# Editing an antibody Fv against ribosomal protein L35Ae

The target was 50S ribosomal protein L35Ae from an unclassified euryarchaeote, possibly one domain of it: MATKERTGIIKSFRRGQHVVHDYVTIVEVEGDVDRAALVGARVDWKREDGFQIRGRVQSPHGNGRAVLVRWRKGFPPQGIGGRVTIRAE

The starting Fv, heavy and light chains: VH: EVQLVESGGGLVQPGGSLRLSCAASGFTVSNYAIHWVRQAPGKGLEWVASIGYNDGKTSYADSVKGRFTISADTSKNTAYLQMNSLRAEDTAVYYCARLIAGDYDEDDEDDDENKDYWGQGTLVTVSS VL: DIQMTQSPSSLSASVGDRVTITCRASQSVYNGVAWYQQKPGKAPKLLIYSADSLESGVPSRFSGSRSGTDFTLTISSLQPEDFATYYCQQQFSSVRTFGQGTKVEIK

Computed backbone of the complex, before any changes:
Amino acid sequence: MATKERTGIIKSFRRGQHVVHDYVTIVEVEGDVDRAALVGARVDWKREDGFQIRGRVQSPHGNGRAVLVRWRKGFPPQGIGGRVTIRAE
Amino acid sequence: EVQLVESGGGLVQPGGSLRLSCAASGFTVSNYAIHWVRQAPGKGLEWVASIGYNDGKTSYADSVKGRFTISADTSKNTAYLQMNSLRAEDTAVYYCARLIAGDYDEDDEDDDENKDYWGQGTLVTVSS
Amino acid sequence: DIQMTQSPSSLSASVGDRVTITCRASQSVYNGVAWYQQKPGKAPKLLIYSADSLESGVPSRFSGSRSGTDFTLTISSLQPEDFATYYCQQQFSSVRTFGQGTKVEIK
């Protein structure tokens, strides 16, 4: 199985006018990548002690290297700035 | 087929030392976090220590910090808990475990990485 | 350390009863709470992970929920094999902590 893994950095929550979207974060993907091809890719934020938070790439964001990631059960503010693994299926 | 087997428990005097072993089979110990959890007779569970994958970050409960050291030896596929300056309140059954934590996708059904594995426990008694 | 205040410490119930056990975390732990069942002389068994996800092979009568820092384990219709001690554990901090436990006894 040829699974391509990429690294991303969680930049911030997506913001609305009256609400913080704690299920959606902006993630900057490292490297040259077709962000549209990443839609639906599995995203993992993992600590070395085994704690894991899982999300999926929702869509490209802006004109740069960023994507929106929707986290299955939300994302804690403490993880902003952390690295993630993005796995295309 | 994943198994964890603790050993090294026994009777020790207060102030003494003891090293517990957690032999792993069915997986490579350095690829997973390993935890120690203890239970004093008739009492609840207390998390003790962890070592992250790739011989990474260690963490300790306040009750054992400075006295206990968790480590792993990949060549023996074994984790250890070195216990120094033992006290009567350290008397407990000690379990080692590979614990799941956080969120997993339901599409990962039957994945062994999404399961807890616990040893049988080893008894440490600290008594004069 | 994050404290998990579990209640009640014990309860008596009959087969068929709905049983509810709660844990309150001393600070936000996101969904990083698991529920364990333990029978005498045995290692703990995972029931619920990530606050509300049912572990494989665990009967559907078990469920978990979260409201802020309050976490609940529910057994919808208690069975004879469910008489045990139950623990919550927060896993959000790398220094994990268990609740004090709830012993479920036959009435």
């Amino acid at each position: 199985m040829a699974t391509k893994e990429r690294t991303g950095i969680i930049k911030s929550f997506r913001r609305g006018q009256h609400v913080v979207h704690d299920y959606v974060t902006i993630v900057e993907v490292e490297g040259d990548v077709d962000r549209a091809a990443l839609v639906g890719a599995r995203v993992d934020w993992k600590r070395e002690d085994g704690f894991q938070i899982r999300g999926r790439v929702q869509s490209p964001h802006g004109n740069g290297r960023a994507v929106l990631v929707r986290w299955r059960k939300g994302f804690p503010p403490q993880g902003i700035g952390g690295r993630v693994t993005i796995r295309a299926e | 087929e994943v198994q964890l087997v603790e050993s090294g428990g026994g009777l020790v005097q207060p102030g003494g030392s003891l090293r517990l072993s957690c032999a792993a089979s069915g997986f490579t110990v350095s690829n997973y976090a390993i935890h120690w959890v203890r239970q004093a007779p008739g009492k609840g569970l207390e998390w003790v220590a962890s070592i992250g994958y790739n011989d990474g970050k260690t963490s300790y409960a306040d009750s054992v910090k400075g006295r206990f050291t968790i480590s792993a030896d990949t060549s023996k596929n074994t984790a250890y808990l070195q216990m120094n300056s033992l006290r009567a309140e350290d008397t407990a059954v000690y379990y080692c475990a590979r614990l799941i934590a956080g969120d997993y996708d339901e599409d990962d059904e039957d994945d062994d990485e999404n399961k807890d594995y616990w040893g049988q426990g080893t008894l440490v008694t600290v008594s004069s | 350390d994050i404290q998990m205040t579990q209640s009640p410490s014990s309860l008596s119930a009959s087969v068929g009863d709905r049983v509810t056990i709660t844990c309150r975390a001393s600070q936000s732990v996101y969904n990083g709470v698991a529920w364990y069942q333990q029978k005498p002389g045995k290692a703990p068994k995972l029931l619920i992970y990530s606050a509300d996800s049912l572990e494989s092979g665990v009967p559907s009568r078990f469920s978990g929920s979260r409201s802020g820092t309050d976490f609940t384990l529910t057994i919808s219709s208690l069975q004879p094999e469910d008489f045990a001690t139950y623990y919550c554990q927060q896993q959000f901090s790398s220094v994990r902590t268990f609740g004090q436990g709830t012993k479920v006894e036959i009435k």

The site comprised target strand residues Arg42, Lys46, Arg47, Gly50 to Arg54 and Arg56, loop residues Glu48, Asp49 and Arg72 to Pro76, and helical Gln78. Numbering runs sequentially along each chain, without an antibody scheme.

All structures and binding outcomes were computed, not measured. Each round edited the best design so far, called the template. Below, heavy and light residues are the binder's, and the partners they touch are the target's.

## Round 1: heavy K57S + Y104F

Heavy Lys57, in CDR-H2, grazed Glu48. Heavy Tyr104, in CDR-H3, rested on Gln52 and hydrogen-bonded through its backbone to Arg72. The pair was predicted to strengthen binding and entered the template.

Ser57 made a backbone hydrogen bond to Glu48, Phe104 kept the tyrosine's contacts, and light Arg96 gained a salt bridge with Asp49. A better fit around this acidic turn may explain the gain, but neither edit was tested alone.

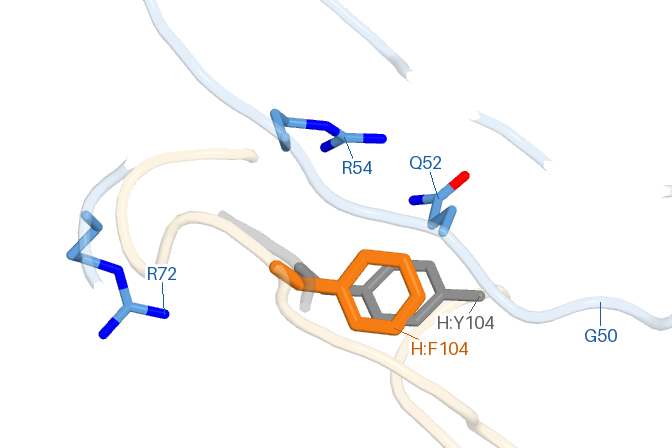
Heavy Y104F near Gln52, Arg54 and Arg72, with the old side chain gray, the new one orange and target residues blue. Only one of the repeated predictions is pictured each time, with dashes for its possible hydrogen bonds; only those that persist from model to model count as bonds in the text.

## Round 2: light S93L

Light Ser93, in CDR-L3, lay at the fringe of Arg47 and Asp49. The leucine variant ranked worse and was dropped.

Leucine came no closer to either, while elsewhere heavy Tyr53 reached Lys46 and light Ser50 eased off Lys73. A greasy side chain probably had little to gain beside charged residues.

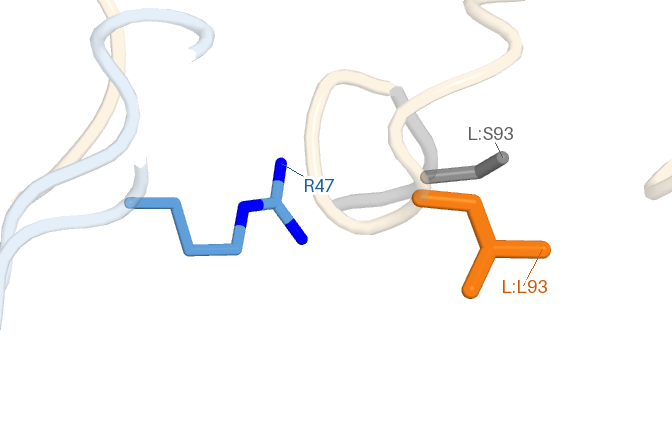
Light S93L beside Arg47.

## Round 3: heavy D103A + light Y30F

Heavy Asp103, in CDR-H3, paired backbones with Gln52, touched Ile53 and Lys73, and salt-bridged Arg72. Light Tyr30, in CDR-L1, lay against Phe51, Ile53 and Lys73 to Pro76, hydrogen-bonding to the Gly74 backbone. The edited design was expected to be a far weaker binder and was discarded.

The Arg72 bridge, the Gly74 bond and the Phe51 contact disappeared, as did heavy Asp105's bridge to Arg56 and backbone bonds from heavy Ser57 and Phe104. Removing polar anchors may have loosened the wider interface.

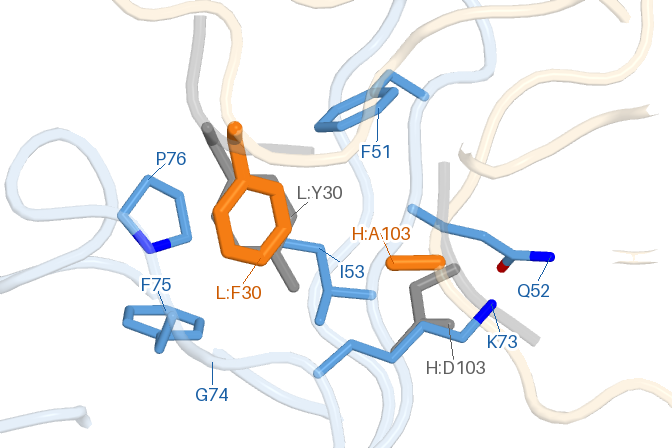
Heavy D103A and light Y30F among Phe51, Gln52, Ile53 and Lys73 to Pro76.

## Round 4: heavy Y53L + light S50M

Heavy Tyr53, in CDR-H2, covered Arg47 and Glu48 and paired backbones with the latter. Light Ser50, in CDR-L2, held Lys73 through backbone and side-chain hydrogen bonds. These edits were computed to be unfavorable and were not kept.

Leu53 retained only the backbone bond. Met50 reached Phe51 but gave up the side-chain bond to Lys73. Either the lost ring or the lost hydroxyl could have been responsible.

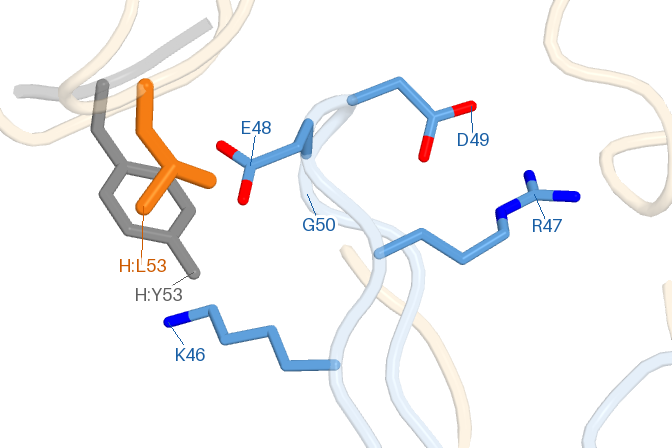
Heavy Y53L along Lys46 to Gly50.

## Round 5: light S53D

Light Ser53, in CDR-L2, hydrogen-bonded to Lys73. With aspartate there, the design was expected to be a stronger binder, and it became the template.

Asp53 formed salt bridges with both Arg72 and Lys73. One carboxylate serving adjacent positive side chains likely outweighed the neutral hydrogen bond it replaced.

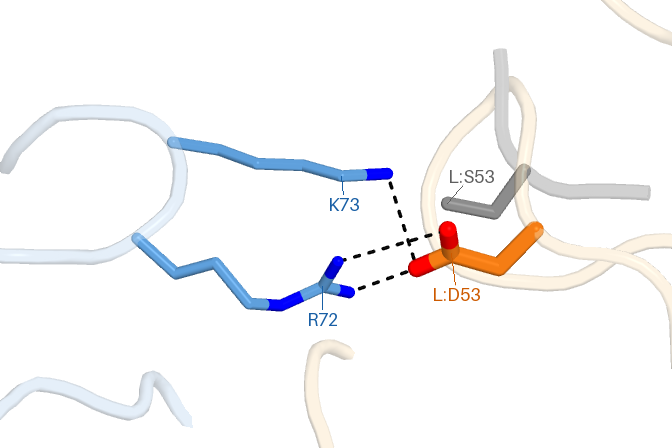
Light S53D beside Arg72 and Lys73.

## Round 6: light G32A

Light Gly32, in CDR-L1, only brushed Phe51. Adding a methyl group was predicted to weaken binding, so glycine stayed.

Ala32 met Phe51, but light Gln91 and Phe92 both lost contact with that ring. Glycine apparently left the room that let those neighbors close around it.

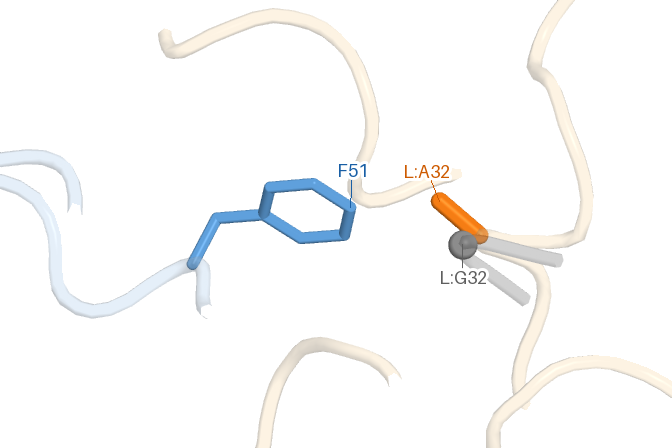
Light G32A next to Phe51.

## Round 7: light S94T + R96K

In CDR-L3, light Ser94 skirted Arg47 and Asp49, while light Arg96 salt-bridged Asp49 and hydrogen-bonded to its backbone. The ranking hardly moved, and the template stood.

Thr94 settled against Arg47. Lys96 kept the bridge, lost the backbone bond and placed its positive charge near Arg47. Gains and losses may have cancelled.

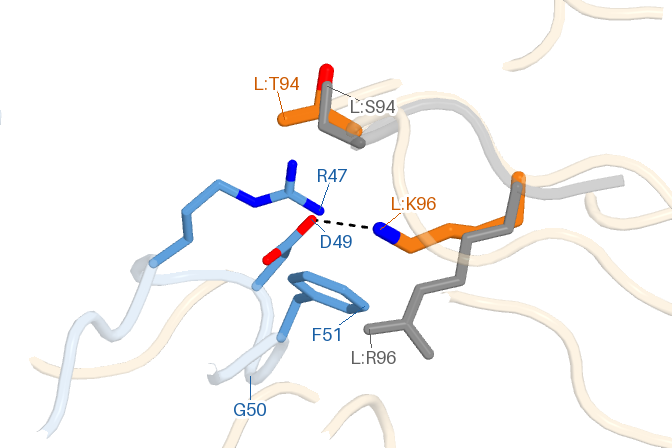
Light S94T and R96K near Arg47, Asp49, Gly50 and Phe51.

## Round 8: light N31Y

Light Asn31, in CDR-L1, leaned on Lys73 and hydrogen-bonded to its backbone. Tyrosine left predicted binding essentially unchanged and was not adopted.

The ring still lay against Lys73, without the hydrogen bond. Either that bond mattered little or the larger surface compensated.

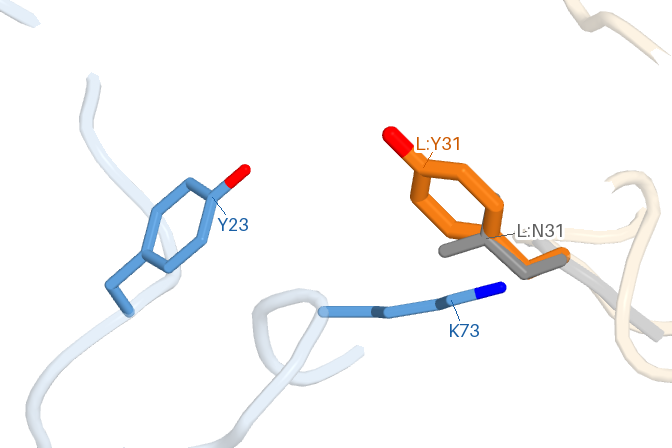
Light N31Y with Tyr23 and Lys73.

## Round 9: heavy A101E

Heavy Ala101, in CDR-H3, touched Phe51 and paired backbones with Gln52. The glutamate variant ranked about level, so alanine remained.

Glu101 preserved both contacts but found no salt bridge, and heavy His35 lost its bond to the Asp49 backbone. A larger side chain seemed tolerable, perhaps because the backbone did much of the work.

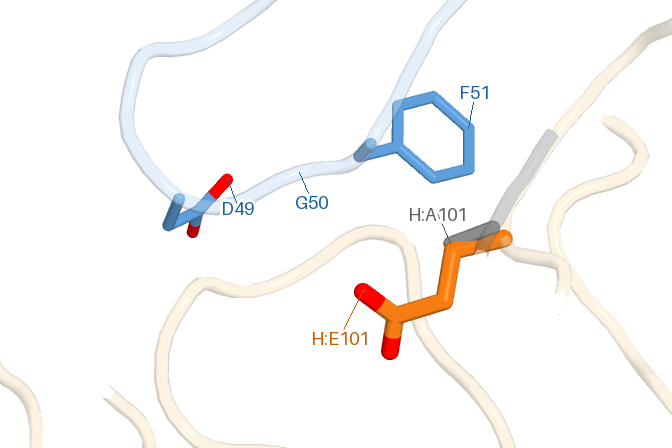
Heavy A101E near Asp49, Gly50 and Phe51.

## Round 10: heavy A33S + S50R

Heavy Ala33, in CDR-H1, sat against Asp49, which heavy Ser50, in CDR-H2, scarcely reached. By the model, the double variant was much less likely to bind, and it was set aside.

Ser33 hydrogen-bonded to the Asp49 backbone, and Arg50 pressed on Asp49 without forming a salt bridge. Heavy His35 lost its bond there, and heavy Tyr53 left Arg47. Crowding of the turn is plausible, though the edits were not separated.

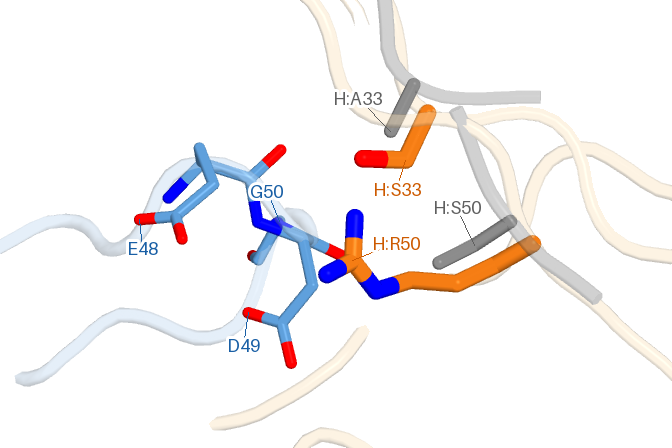
Heavy A33S and S50R around Glu48, Asp49 and Gly50.

## Round 11: light G32R

Light Gly32, at the edge of Phe51, was changed to arginine. This was computed to be strongly unfavorable and was not retained.

Arg32 contacted Phe51 and Ile53, while heavy Ala101 and light Tyr30 lost Phe51. Heavy Asp111 gained a bridge to Arg54, to no avail. Like alanine, arginine seemed to displace other partners of Phe51, and it also brought positive charge to a basic surface.

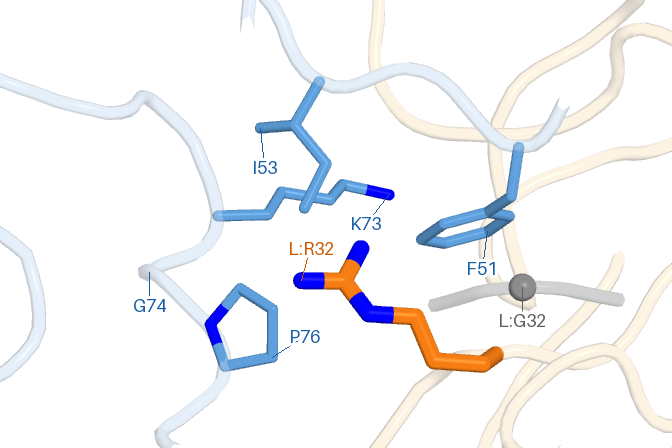
Light G32R among Phe51, Ile53, Lys73, Gly74 and Pro76.

## Round 12: heavy F104L

In the current template, heavy Phe104 made only glancing contact with Gln52 and Arg72. Leucine was computed to be roughly neutral, and the template was unchanged.

Leu104 rested on Gln52 and made a backbone bond to Arg72, as tyrosine originally had. An aromatic ring therefore appeared unnecessary.

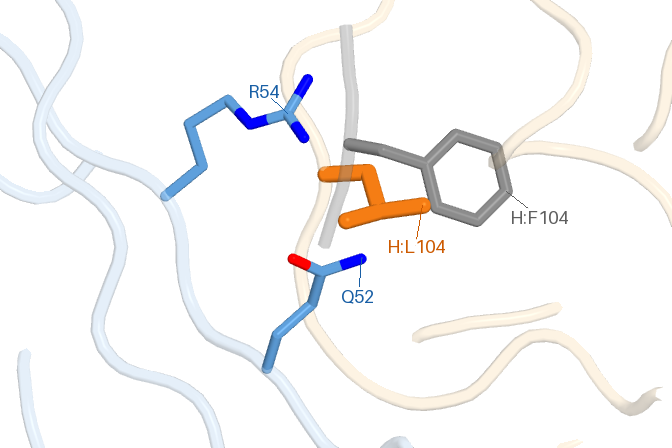
Heavy F104L near Gln52 and Arg54.

## Round 13: heavy A101L + light Q91D

Heavy Ala101 and light Gln91, in CDR-L3, both touched Phe51, and their backbones bonded to Gln52 and Arg47 respectively. Together the edits ranked far worse and were discarded.

Those contacts survived and Leu101 added Gly50, but light Arg96 lost its bond to the Asp49 backbone. The contacts do not explain so large a drop. Leucine's branching or an aspartate confined beside Phe51 might have been costly.

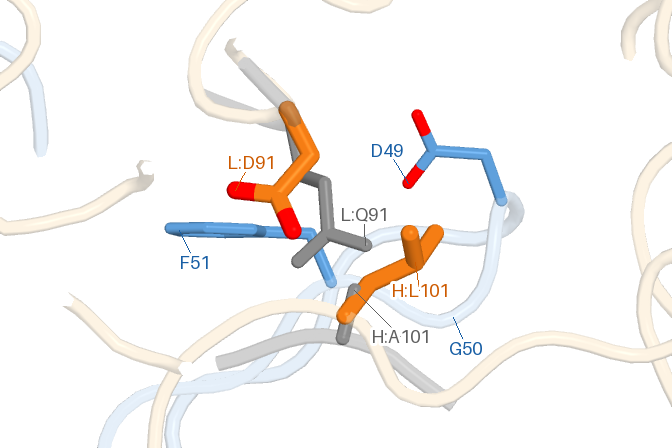
Heavy A101L and light Q91D around Asp49, Gly50 and Phe51.

## Round 14: heavy G102A

Heavy Gly102, in CDR-H3, lay just within reach of Phe51 and Gln52. The alanine variant was less likely to bind, by the model, so glycine was kept.

Ala102 touched Phe51, but heavy Ala101 lost both that ring and its backbone pairing with Gln52, despite a new bridge elsewhere from heavy Glu113 to Lys46. Glycine probably allowed the loop to align with the target strand.

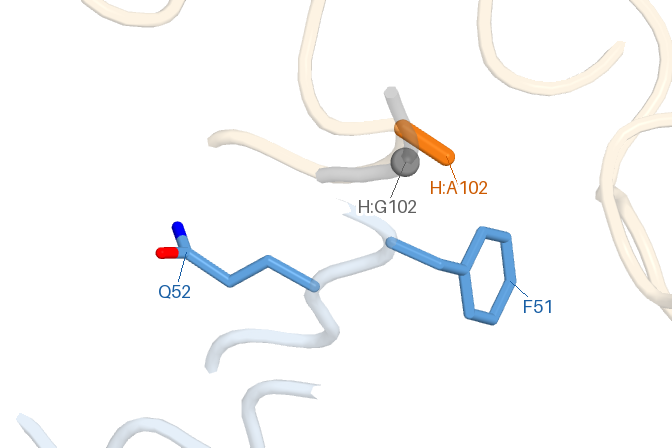
Heavy G102A beside Phe51 and Gln52.

## Round 15: light Y30F + N31Y

Light Tyr30 spanned Phe51, Ile53 and Lys73 to Pro76, bonding to the Gly74 backbone, while light Asn31 bonded to the Lys73 backbone. Predicted binding stayed about the same, and neither edit was carried forward.

Both bonds vanished, but Phe30 still covered Ile53 and Gly74 to Pro76, and Tyr31 touched Lys73. Since N31Y alone was also neutral, the Tyr30 hydroxyl looked dispensable. That casts suspicion on heavy D103A in round 3, although it was never isolated and the template had since changed.

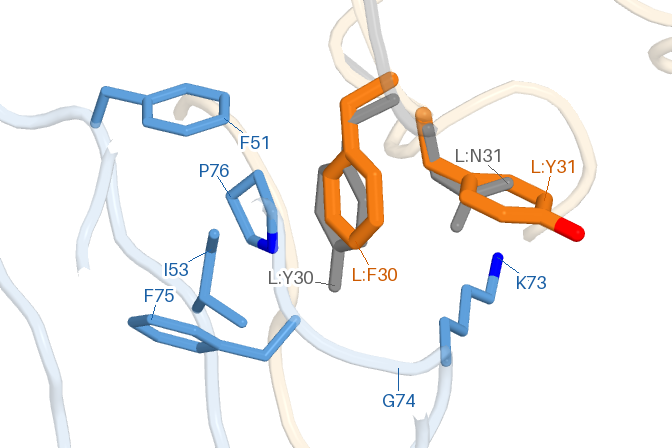
Light Y30F and N31Y against Phe51, Ile53 and Lys73 to Pro76.

## Round 16: light D52E

Light Asp52, in CDR-L2, salt-bridged Lys73. Lengthening it to glutamate was predicted to weaken binding, and aspartate stayed.

Glu52 lost the bridge and hardly met Lys73. The charge was the same, so the extra methylene presumably misplaced the carboxylate.

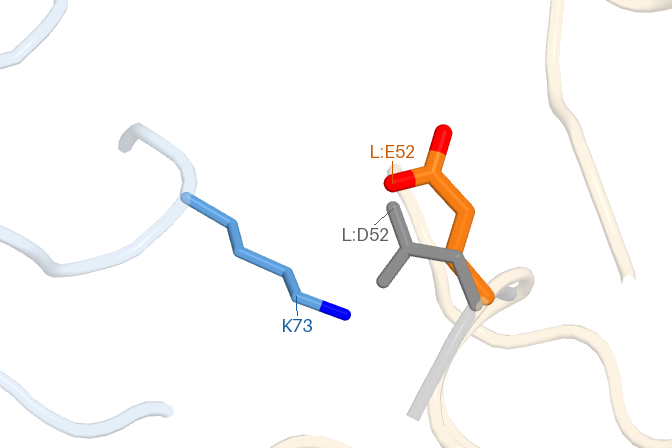
Light D52E beside Lys73.

## The final design

The best design was the template from round 5, carrying heavy K57S + Y104F and light S53D: VH: EVQLVESGGGLVQPGGSLRLSCAASGFTVSNYAIHWVRQAPGKGLEWVASIGYNDGSTSYADSVKGRFTISADTSKNTAYLQMNSLRAEDTAVYYCARLIAGDFDEDDEDDDENKDYWGQGTLVTVSS VL: DIQMTQSPSSLSASVGDRVTITCRASQSVYNGVAWYQQKPGKAPKLLIYSADDLESGVPSRFSGSRSGTDFTLTISSLQPEDFATYYCQQQFSSVRTFGQGTKVEIK

It ranked far better than the start, and its predicted interface was moderately confident.

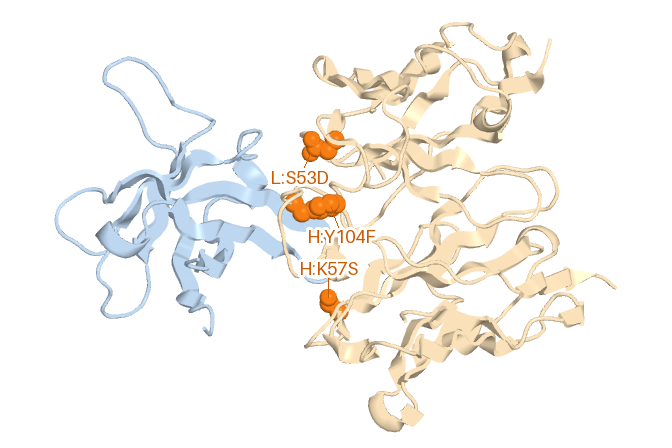
The final complex, with the target pale blue, the binder pale orange and side chains differing from the start as orange spheres.

## What this target wants

The predictions favored short acidic side chains at light 52 and 53, facing target Lys73 and Arg72, with light Ser50 adding hydrogen bonds. Heavy Asp105 and Asp108 bridged target Arg56, Arg42 and Arg54, though neither was edited. Heavy Asp103 seemed worth keeping, even though only its bonds to Gln52 remained in the final model.

Around target Phe51, the models favored glycine at light 32 and heavy 102, apparently leaving room for light Tyr30, Gln91 and Phe92 and for backbone pairing between heavy 101 and Gln52. The target's Glu48–Asp49 turn was held by heavy His35, Tyr53 and Ser57 and positively charged light Arg96, with small residues at heavy 33 and 50. Light 31 and heavy 104 tolerated substitution.

The predictions argued against filling those glycine spaces, crowding the acidic turn, putting leucine at light 93, or lengthening an aspartate that already reached its partner.